Side-chain replacements in a nanobody modelled against a DoxX-like protein

The target was a DoxX-like protein from Actinomycetes, and the sequence used may represent only one domain of it.

Target sequence: MMLRLAGLVIAGTGAAHFAAPELFNPITKAAFPENTREWTYGVGAVEVALGLAVTSKKTRLLGLAGTAGYAYWLTSRVRAGRAEG

Starting nanobody (VHH) sequence: QVQLVEYGGGSVQAGGYLRLSCVASGSISDSDILGWYRQAPGKERELVASIVGTDFTDYADSVKGRFTISRDNAKNTVYLQMNSLKPEDTAVYYCAALLISYDPSVYWGQGTQVTVSS

Backbone model:
């Protein structure tokens, strides 16, 4: 129950990248200062896929592992971007 | 459902200032993404400013240095301070939010008119 809802939140957040990509600029420009719009759509698509994977019992473990890796990678990019700016 | 309501719009002469407020009917946290868009007649809606946390911000080039976005989570409010207003800033201003703790979709306010006369 709780992990299905978490998966839907992740997927919905990913989908929001396509509805209002510019809202994400404060984060996405820090992580990807060039080609920011393309990266915004790309990470949005990844988040949709990861969120849907977490929602399904069959793929939940893979989805959770992928989400952890993605979060680590994105956080590292944001921190590197802030340290250089 | 969460409602966003804009306040502070109105008419002002060029060089003037206005402060817009957007009040959410639910709680806002630092993980929520808040922003302001505007739309002039016959034009597409455009981002004006967005904020995550207290100091992760982005601004449209046309308003940078003149407009400041800020938030007060205790009051469930996001602000837009608009200084050195130009006739080109005339538009309907919309508050937008991704409120993760609710439905992870983008919520929009009804809009408030800002008119800057020369």
């Amino acid at each position: 129950m709780m992990l299905r809802l978490a998966g839907l939140v992740i997927a919905g957040t990913g989908a929001a990248h396509f509805a209002a990509p510019e809202l994400f600029n404060p984060i996405t420009k820090a992580a990807f200062p060039e080609n920011t719009r393309e990266w915004t759509y790309g990470v949005g698509a990844v988040e949709v896929a990861l969120g849907l994977a977490v929602t399904s019992k069959k793929t939940r473990l893979l989805g959770l592992a992928g989400t952890a890796g993605y979060a680590y990678w994105l956080t590292s990019r944001v921190r590197a971007g802030r340290a250089e700016g | 459902q969460v409602q966003l309501v804009e306040y502070g719009g109105g008419s002002v002469q060029a060089g003037g200032y206005l402060r817009l407020s957007c009040v959410a009917s639910g709680s806002i946290s630092d993980s929520d993404i808040l922003g302001w868009y505007r739309q002039a007649p016959g034009k597409e809606r455009e981002l004006v400013a967005s904020i995550v946390g207290t100091d992760f911000t982005d601004y449209a080039d046309s308003v940078k240095g003149r407009f400041t976005i800020s938030r007060d989570n205790a009051k469930n409010t996001v602000y837009l301070q608009m200084n050195s207003l130009k006739p080109e800033d005339t538009a309907v201003y919309y508050c937008a939010a991704l409120l993760i703790s609710y439905d992870p979709s983008v919520y929009w306010g009804q809009g408030t008119q800002v008119t800057v006369s020369s």

The site was largely helical and nonpolar. On the target, a stretch of small side chains (Val9, Gly12, Thr13, Ala16 and Ala20) faced the nanobody's CDR3. A neighbouring patch (Leu23, Phe24, Pro26 and Ile27) met all three CDRs and part of the framework, with Glu22, Asn25, Lys29, Val78 and Arg82 around it. Both chains are numbered sequentially, without an antibody numbering scheme.

All structures and outcomes were computed, and none was tested by experiment. Each variant was made from, and compared with, the current lead, initially the starting nanobody. Every replacement was in the nanobody.

1. Gly35 to Ala in CDR1 was combined with Leu98 to Asn in CDR3. Gly35 had grazed the target's Leu23, while Leu98 had packed against its Ala16 and Phe24. The pair was predicted to destabilize the complex severely and was discarded. No reliable pose emerged. A polar amide probably suited the nonpolar patch poorly, although the added methyl at position 35 could also have caused crowding.

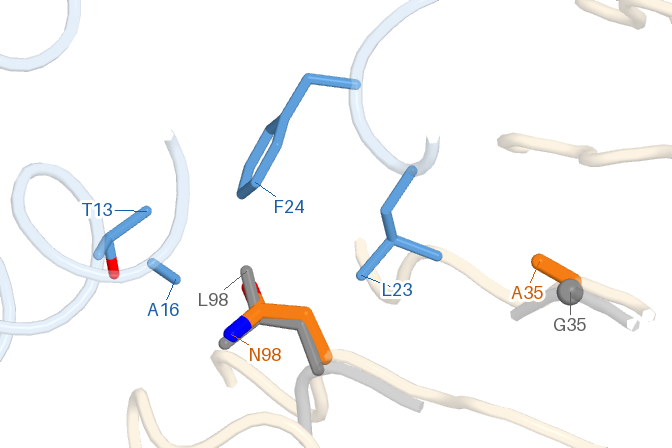
Leu98 to Asn and Gly35 to Ala beside Thr13, Ala16, Leu23 and Phe24, with old side chains in gray, new ones in orange and target residues in blue. Only one of the repeated predictions is pictured each time, with dashes for its possible hydrogen bonds; the text counts only contacts that most of the models share.

2. Asp58 to Arg reversed a charge in CDR2. The aspartate had formed a salt bridge with the target's Lys29, hydrogen-bonded to Asn25 and lain against Pro26. Predicted binding was far weaker, and the lead was unchanged. The variant could not be placed with confidence, plausibly because arginine brought a positive charge next to Lys29.

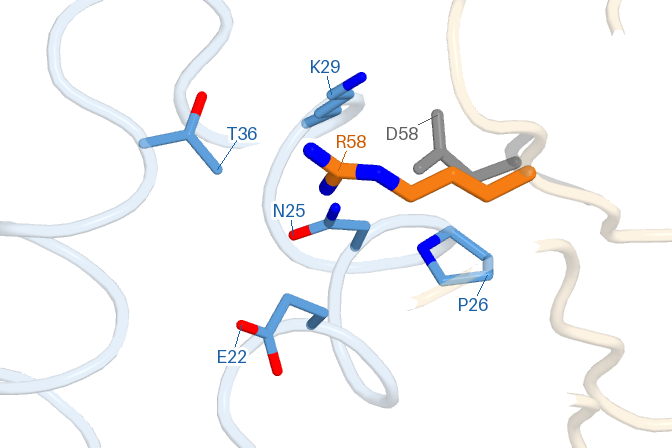
Asp58 to Arg, overlaid on the earlier pose, with the target's Glu22, Asn25, Pro26 and Lys29.

3. Thr57 to Tyr (CDR2) and Ala96 to Leu (CDR3) were made together. Thr57 had only brushed the target's Pro26, and Ala96 had packed on Leu23. The replacements were predicted to diminish binding sharply and were dropped. No dependable pose was obtained. Both added bulk, and either may have exceeded the available space.

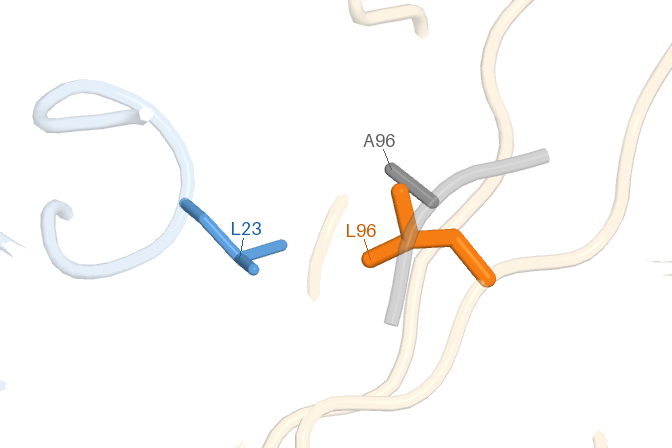
Ala96 to Leu beside the target's Leu23.

4. Ile100 to Leu shifted the branch point of a CDR3 side chain that had lightly touched the target's Val9 and Thr13. Predicted binding was essentially unchanged, so the lead kept isoleucine. Leucine packed against Thr13, but that closer contact apparently offered little by itself.

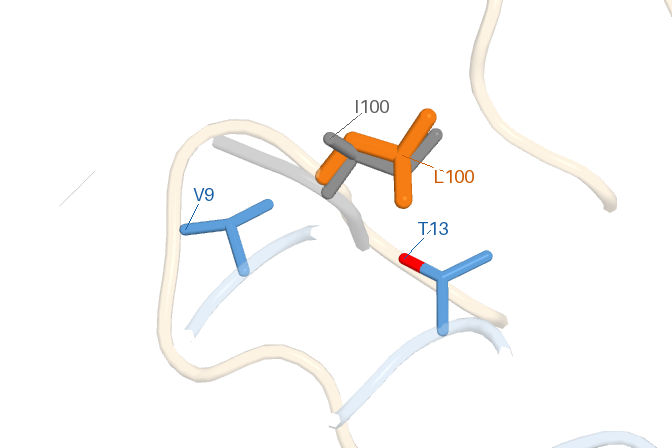
Ile100 to Leu with the target's Val9 and Thr13.

5. Val52 to Ile and Tyr59 to Met both lay in CDR2. Val52 had rested on the target's Pro26 and Ile27, whereas Tyr59 had no persistent target contact. The pair was predicted to stabilize the complex, and this variant became the current lead. Ile52 kept both contacts, Met59 stayed clear of the target, and the nanobody's Phe56 lost its packing on Pro26. The extra carbon at position 52 may have filled the nonpolar patch better, but neither replacement was tested alone.

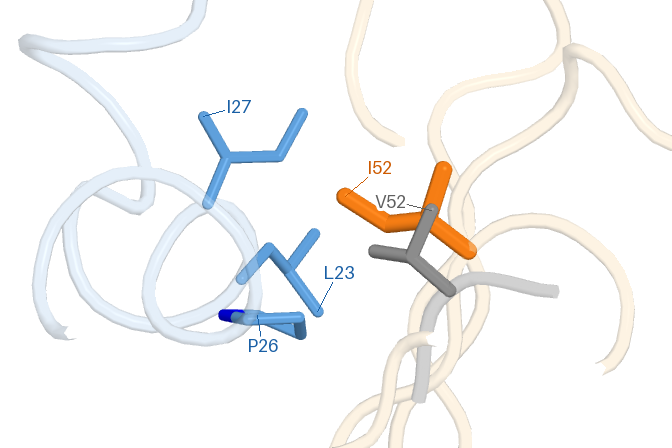
Val52 to Ile with the target's Leu23, Pro26 and Ile27.

6. Asp58 to Tyr put an aromatic ring in place of the acid that bonded to the target's Asn25 and Lys29. The predicted stability of the complex stayed about the same, and aspartate was retained. Tyrosine lost the hydrogen bond and salt bridge but packed on Asn25, Pro26 and Lys29, while the nanobody's Leu47 gained contact with Asn25. Packing seemingly compensated for the polar interactions.

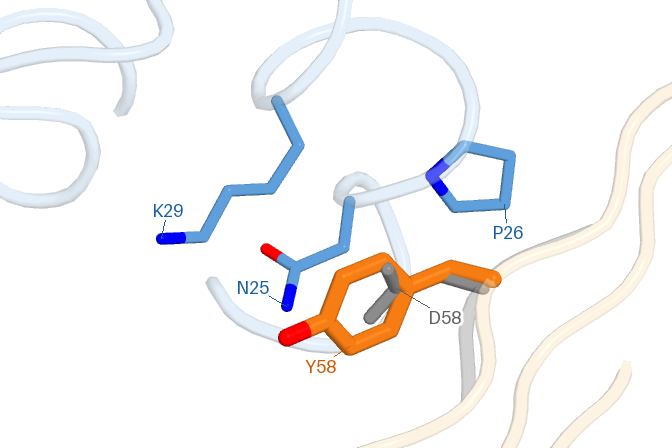
Asp58 to Tyr with the target's Asn25, Pro26 and Lys29.

7. Leu34 to Met in CDR1 accompanied Ile100 to Leu and Ser101 to Gly in CDR3. Leu34 had grazed the target's Leu23, Ile100 had grazed Val9 and Thr13, and Ser101 had made no steady contact. The combination was predicted to boost binding and was carried forward. Met34 remained marginal, Leu100 packed on Thr13, and Gly101 lay lightly against Leu8, Val9, Gly12 and Thr13. The nanobody's Tyr102 gained packing on Leu8 and its Phe56 on Ile27, although contacts with Glu22, Leu23 and Ala20 loosened elsewhere. Glycine may have let the loop approach the helix, but this variant did not separate the three effects.

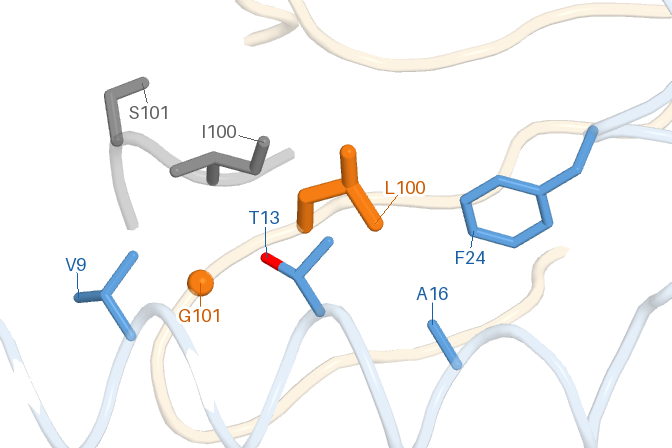
Ile100 to Leu and Ser101 to Gly with the target's Val9, Thr13, Ala16 and Phe24.

8. Phe56 to Ile (CDR2) was paired with Ala96 to Trp. Phe56 had packed on the target's Ile27 and Arg82, and Ala96 now barely reached Leu23. Much weaker binding was predicted, and neither replacement was kept. The model found no convincing pose. Loss of the ring could have mattered, as could crowding at position 96, where enlargement had also featured in variant 3.

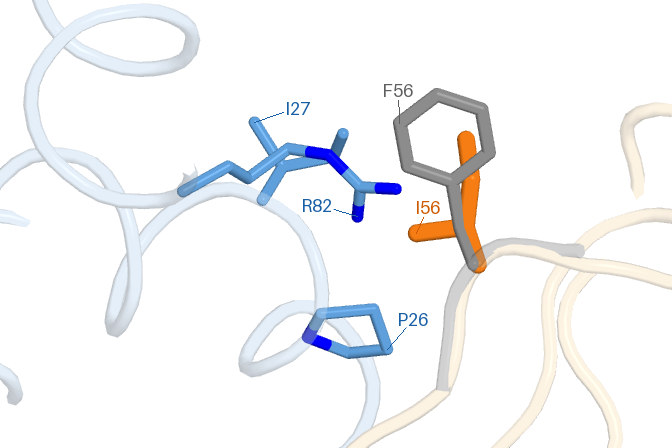
Phe56 to Ile, overlaid on the earlier pose, with the target's Pro26, Ile27 and Arg82.

9. Gly101 to Ser restored the original residue where glycine had skimmed the target's Leu8, Val9, Gly12 and Thr13. The reversal was predicted to diminish binding, so glycine stayed. Serine made no lasting contact, the nanobody's Tyr102 lost its packing on Leu8, and its Pro104 shifted from Ala16 toward Val9. This single replacement supported a role for glycine in variant 7, probably through a closer fit of loop to helix.

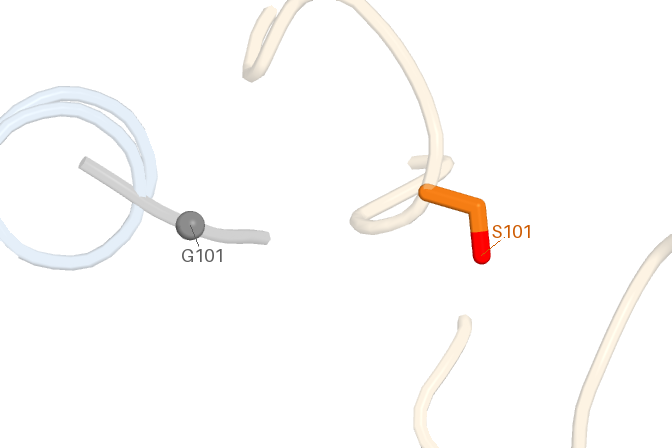
Gly101 to Ser, with the earlier nanobody overlaid on the new pose and no target residue near enough to be drawn.

10. Val106 to Leu lengthened a CDR3 side chain that had only just reached the target's Ala19 and Ala20. Predicted binding was stronger, and the variant took over as the current lead. Leu106 packed on Ala20, and the nanobody's Leu98 gained contact with Leu23, although its Tyr37 lost a hydrogen bond to Glu22. The longer side chain probably closed a gap above the small alanine.

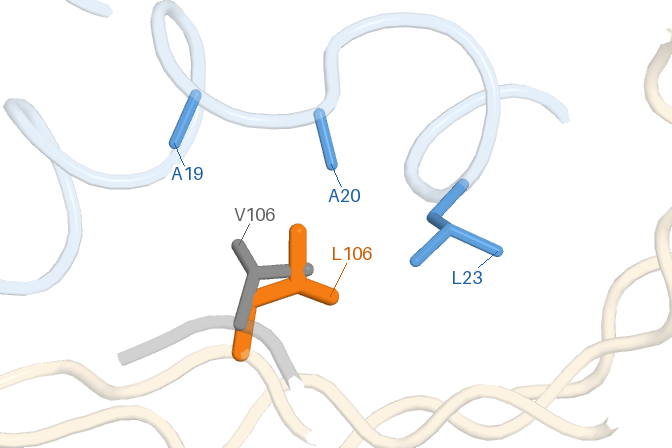
Val106 to Leu with the target's Ala19, Ala20 and Leu23.

11. Ile51 to Tyr (CDR2) was introduced with Leu98 to Arg. Ile51 had made slight contact with the target's Pro26, while Leu98 had sat against Ala16, Leu23 and Phe24. Together they were predicted to destabilize the complex greatly and were rejected. No trustworthy pose resulted. Burying a charge among nonpolar residues was a likely cause, consistent with variant 1, although tyrosine may have contributed.

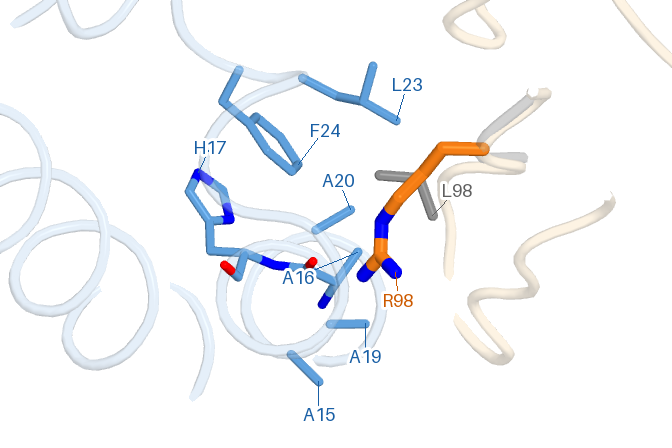
Leu98 to Arg, overlaid on the earlier pose, with target residues including Ala16, His17, Ala20, Leu23 and Phe24.

12. Gly101 to Pro placed a rigid ring where glycine had lightly contacted the target's helix between Leu8 and Thr13. Predicted binding was far weaker, and the lead stood. Proline grazed only Val9, and the outcome came despite restored contacts with Glu22 and Pro26 elsewhere. Like serine, it probably hindered close approach, while also restricting the backbone and removing its amide hydrogen.

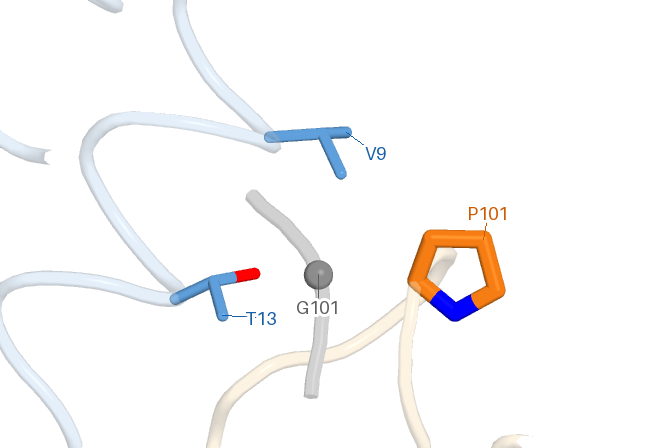
Gly101 to Pro with the target's Val9 and Thr13.

13. Leu100 to Ile and Pro104 to Phe were combined in CDR3. Leu100 had packed on the target's Thr13, and Pro104 on Gly12 and Ala16. The pair was predicted to destabilize the complex and was set aside. Ile100 held Thr13, and Phe104 covered Val9, Gly12 and Thr13, but the nanobody's Tyr102 lost Leu8 and Val9 and its Leu98 lost Leu23. Since isoleucine and leucine had been comparable in variant 4, displacement of the loop by phenylalanine seemed the likelier explanation.

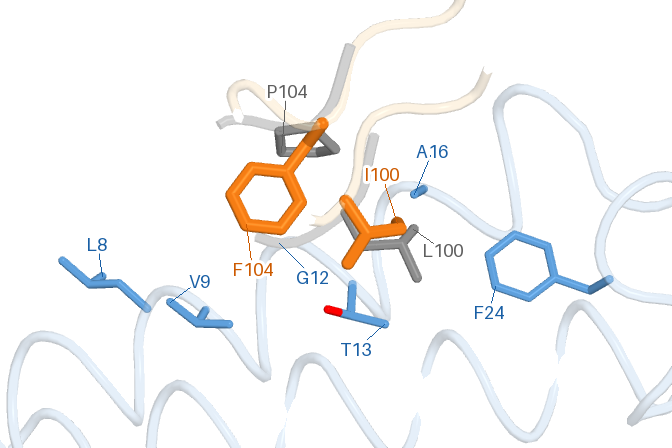
Pro104 to Phe and Leu100 to Ile with the target's Leu8, Val9, Gly12, Thr13, Ala16 and Phe24.

14. Phe56 to Trp came with Leu100 to Gln. Phe56 had lain against the target's Ile27 and Arg82, and Leu100 against Thr13. These replacements were predicted to diminish binding greatly and were not retained. Trp56 kept Arg82 but exchanged Ile27 for Val78, Gln100 merely brushed Thr13, Ala16 and Phe24, and the nanobody's Leu98 lost Leu23. Either the larger ring or the polar amide could have loosened the nonpolar packing.

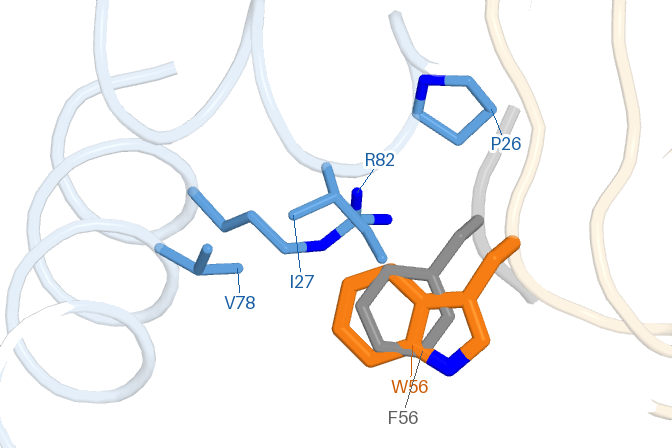
Phe56 to Trp with the target's Pro26, Ile27, Val78 and Arg82.

15. Leu100 to Val shortened the side chain resting on the target's Thr13. No clear change in binding was predicted, and leucine remained. Valine still packed on Thr13, and the backbone of the nanobody's Gly101 formed hydrogen bonds with that residue, without evident net benefit. Position 100 thus appeared tolerant of different branched aliphatic residues.

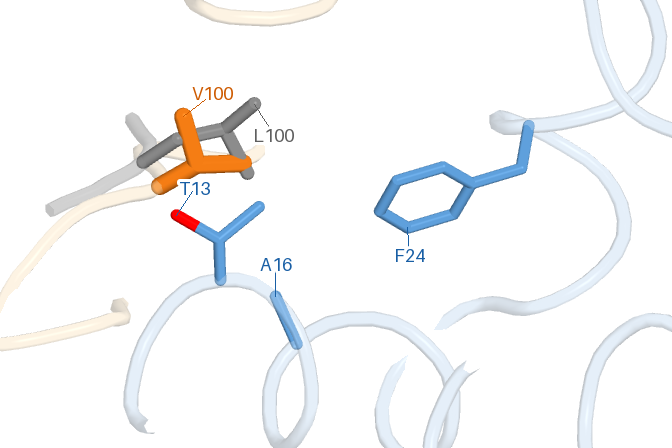
Leu100 to Val with the target's Thr13, Ala16 and Phe24.

16. Ile33 to Trp in CDR1 was joined by Ser50 to Leu and Ile52 to Asn in CDR2. Ile33 had packed on the target's Leu23 and Phe24, and Ile52 on Pro26. Ser50 had touched Leu23 and Pro26 and hydrogen-bonded to the Leu23 backbone. The set was predicted to destabilize the complex severely and was abandoned. The pose was too uncertain to interpret. Added bulk, a lost hydroxyl and new polarity were all plausible causes.

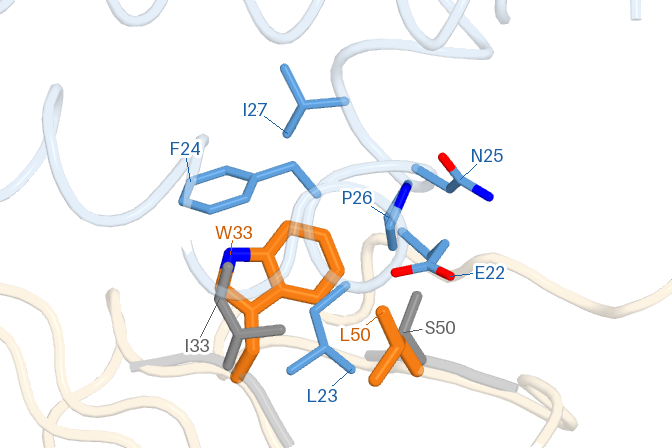
Ser50 to Leu and Ile33 to Trp, overlaid on the earlier pose, with the target's Glu22 through Ile27.

17. Asp30 to Ser (CDR1) and Asp58 to Phe removed two acids. Asp30 had no stable target contact, whereas Asp58 had bonded to the target's Asn25 and Lys29 and touched Pro26. The pair was predicted to boost binding, giving a new current lead. Ser30 stayed away from the target, and Phe58 packed on Asn25, Pro26 and Lys29. In CDR3, Leu100 gained Phe24 and the Gly101 backbone hydrogen-bonded to Thr13. A ring plausibly suited the proline and the hydrocarbon stem of the lysine, but tyrosine had been neutral in an earlier lead, so the gain could not be assigned to Phe58 alone.

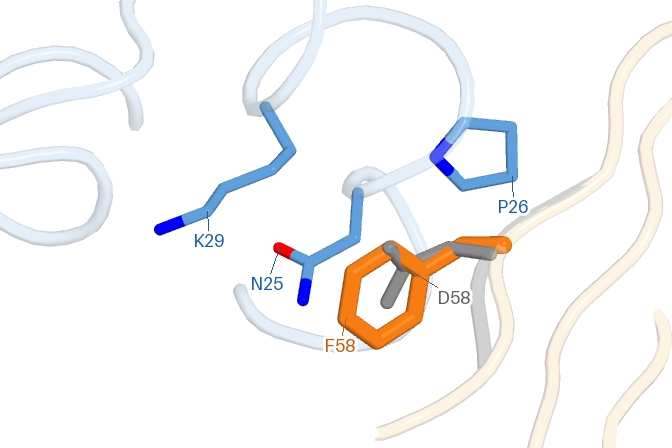
Asp58 to Phe with the target's Asn25, Pro26 and Lys29.

18. Ser50 to Glu, Phe58 to Tyr and Leu100 to Tyr were made at once. Ser50 had bonded to the backbone of the target's Leu23, Phe58 had covered Asn25, Pro26 and Lys29, and Leu100 had contacted Thr13 and Phe24. Predicted binding was much weaker, and all three were discarded. No credible pose was found. Because Tyr58 had been tolerated earlier, suspicion fell on the acid at position 50, near the target's Glu22, or the ring at position 100.

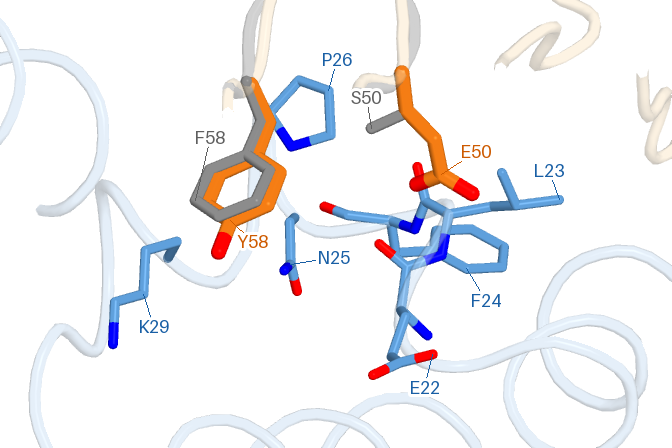
Ser50 to Glu and Phe58 to Tyr, overlaid on the earlier pose, with the target's Glu22 through Pro26 and Lys29.

19. Gly35 to Asn, Ser50 to Gln and Leu100 to Phe enlarged three residues. Gly35 had grazed the target's Leu23, Ser50 had fitted against Leu23 and Pro26, and Leu100 had packed on Thr13 and Phe24. The combination was predicted to diminish binding drastically, leaving the lead in place. The nanobody could not be positioned reliably. Crowding was a reasonable inference, though its source was unresolved.

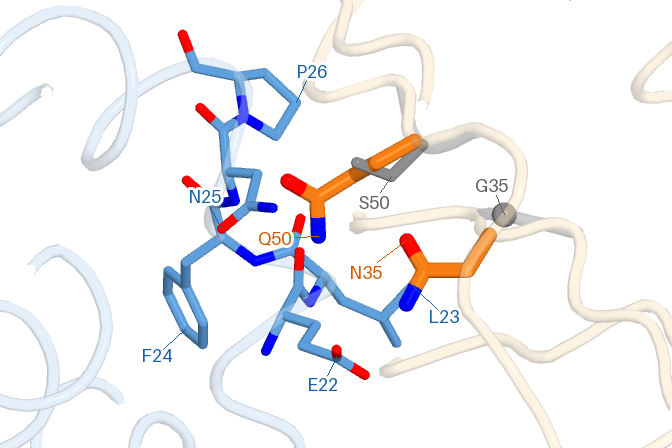
Ser50 to Gln and Gly35 to Asn, overlaid on the earlier pose, with the target's Glu22 through Pro26.

Variant 17 was the best design overall, with a confidently modelled interface and predicted binding far stronger than that of the starting nanobody. It carried Asp30 to Ser, Leu34 to Met, Val52 to Ile, Asp58 to Phe, Tyr59 to Met, Ile100 to Leu, Ser101 to Gly and Val106 to Leu.

Final nanobody sequence: QVQLVEYGGGSVQAGGYLRLSCVASGSISSSDIMGWYRQAPGKERELVASIIGTDFTFMADSVKGRFTISRDNAKNTVYLQMNSLKPEDTAVYYCAALLLGYDPSLYWGQGTQVTVSS

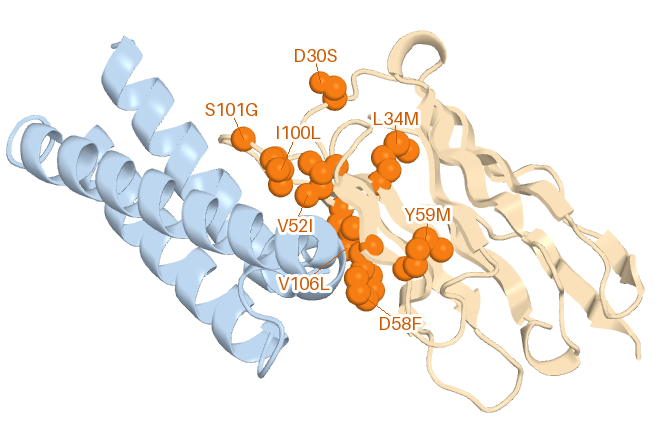
The whole final complex, with the target in pale blue, the nanobody in pale orange and side chains differing from the start as orange spheres.

The predictions favored a closely fitted, mostly nonpolar binder surface. Around the target's Leu23, Phe24 and Pro26, the interface rested on the nanobody's aliphatic Ile33, Ile52 and Leu98, supported by Tyr37 and by a small Ser50 that bonded to the Leu23 backbone. At the edge, Phe56 met the target's Ile27 and Arg82, and a ring at position 58 could replace the salt bridge to Lys29. Along the target's first helix, the predictions favored a branched aliphatic residue at nanobody position 100 and glycine at 101, with Tyr102 on the target's Leu5, Leu8 and Val9, a compact Pro104 on Gly12 and Ala16, and Leu106 reaching Ala20.

Single replacements argued against arginine at nanobody position 58 and serine or proline at 101. Evidence from combined replacements, and therefore less certain, argued against polar or charged residues at 98, larger side chains at 35, 50, 96 and 104, and aromatic or polar residues at 100.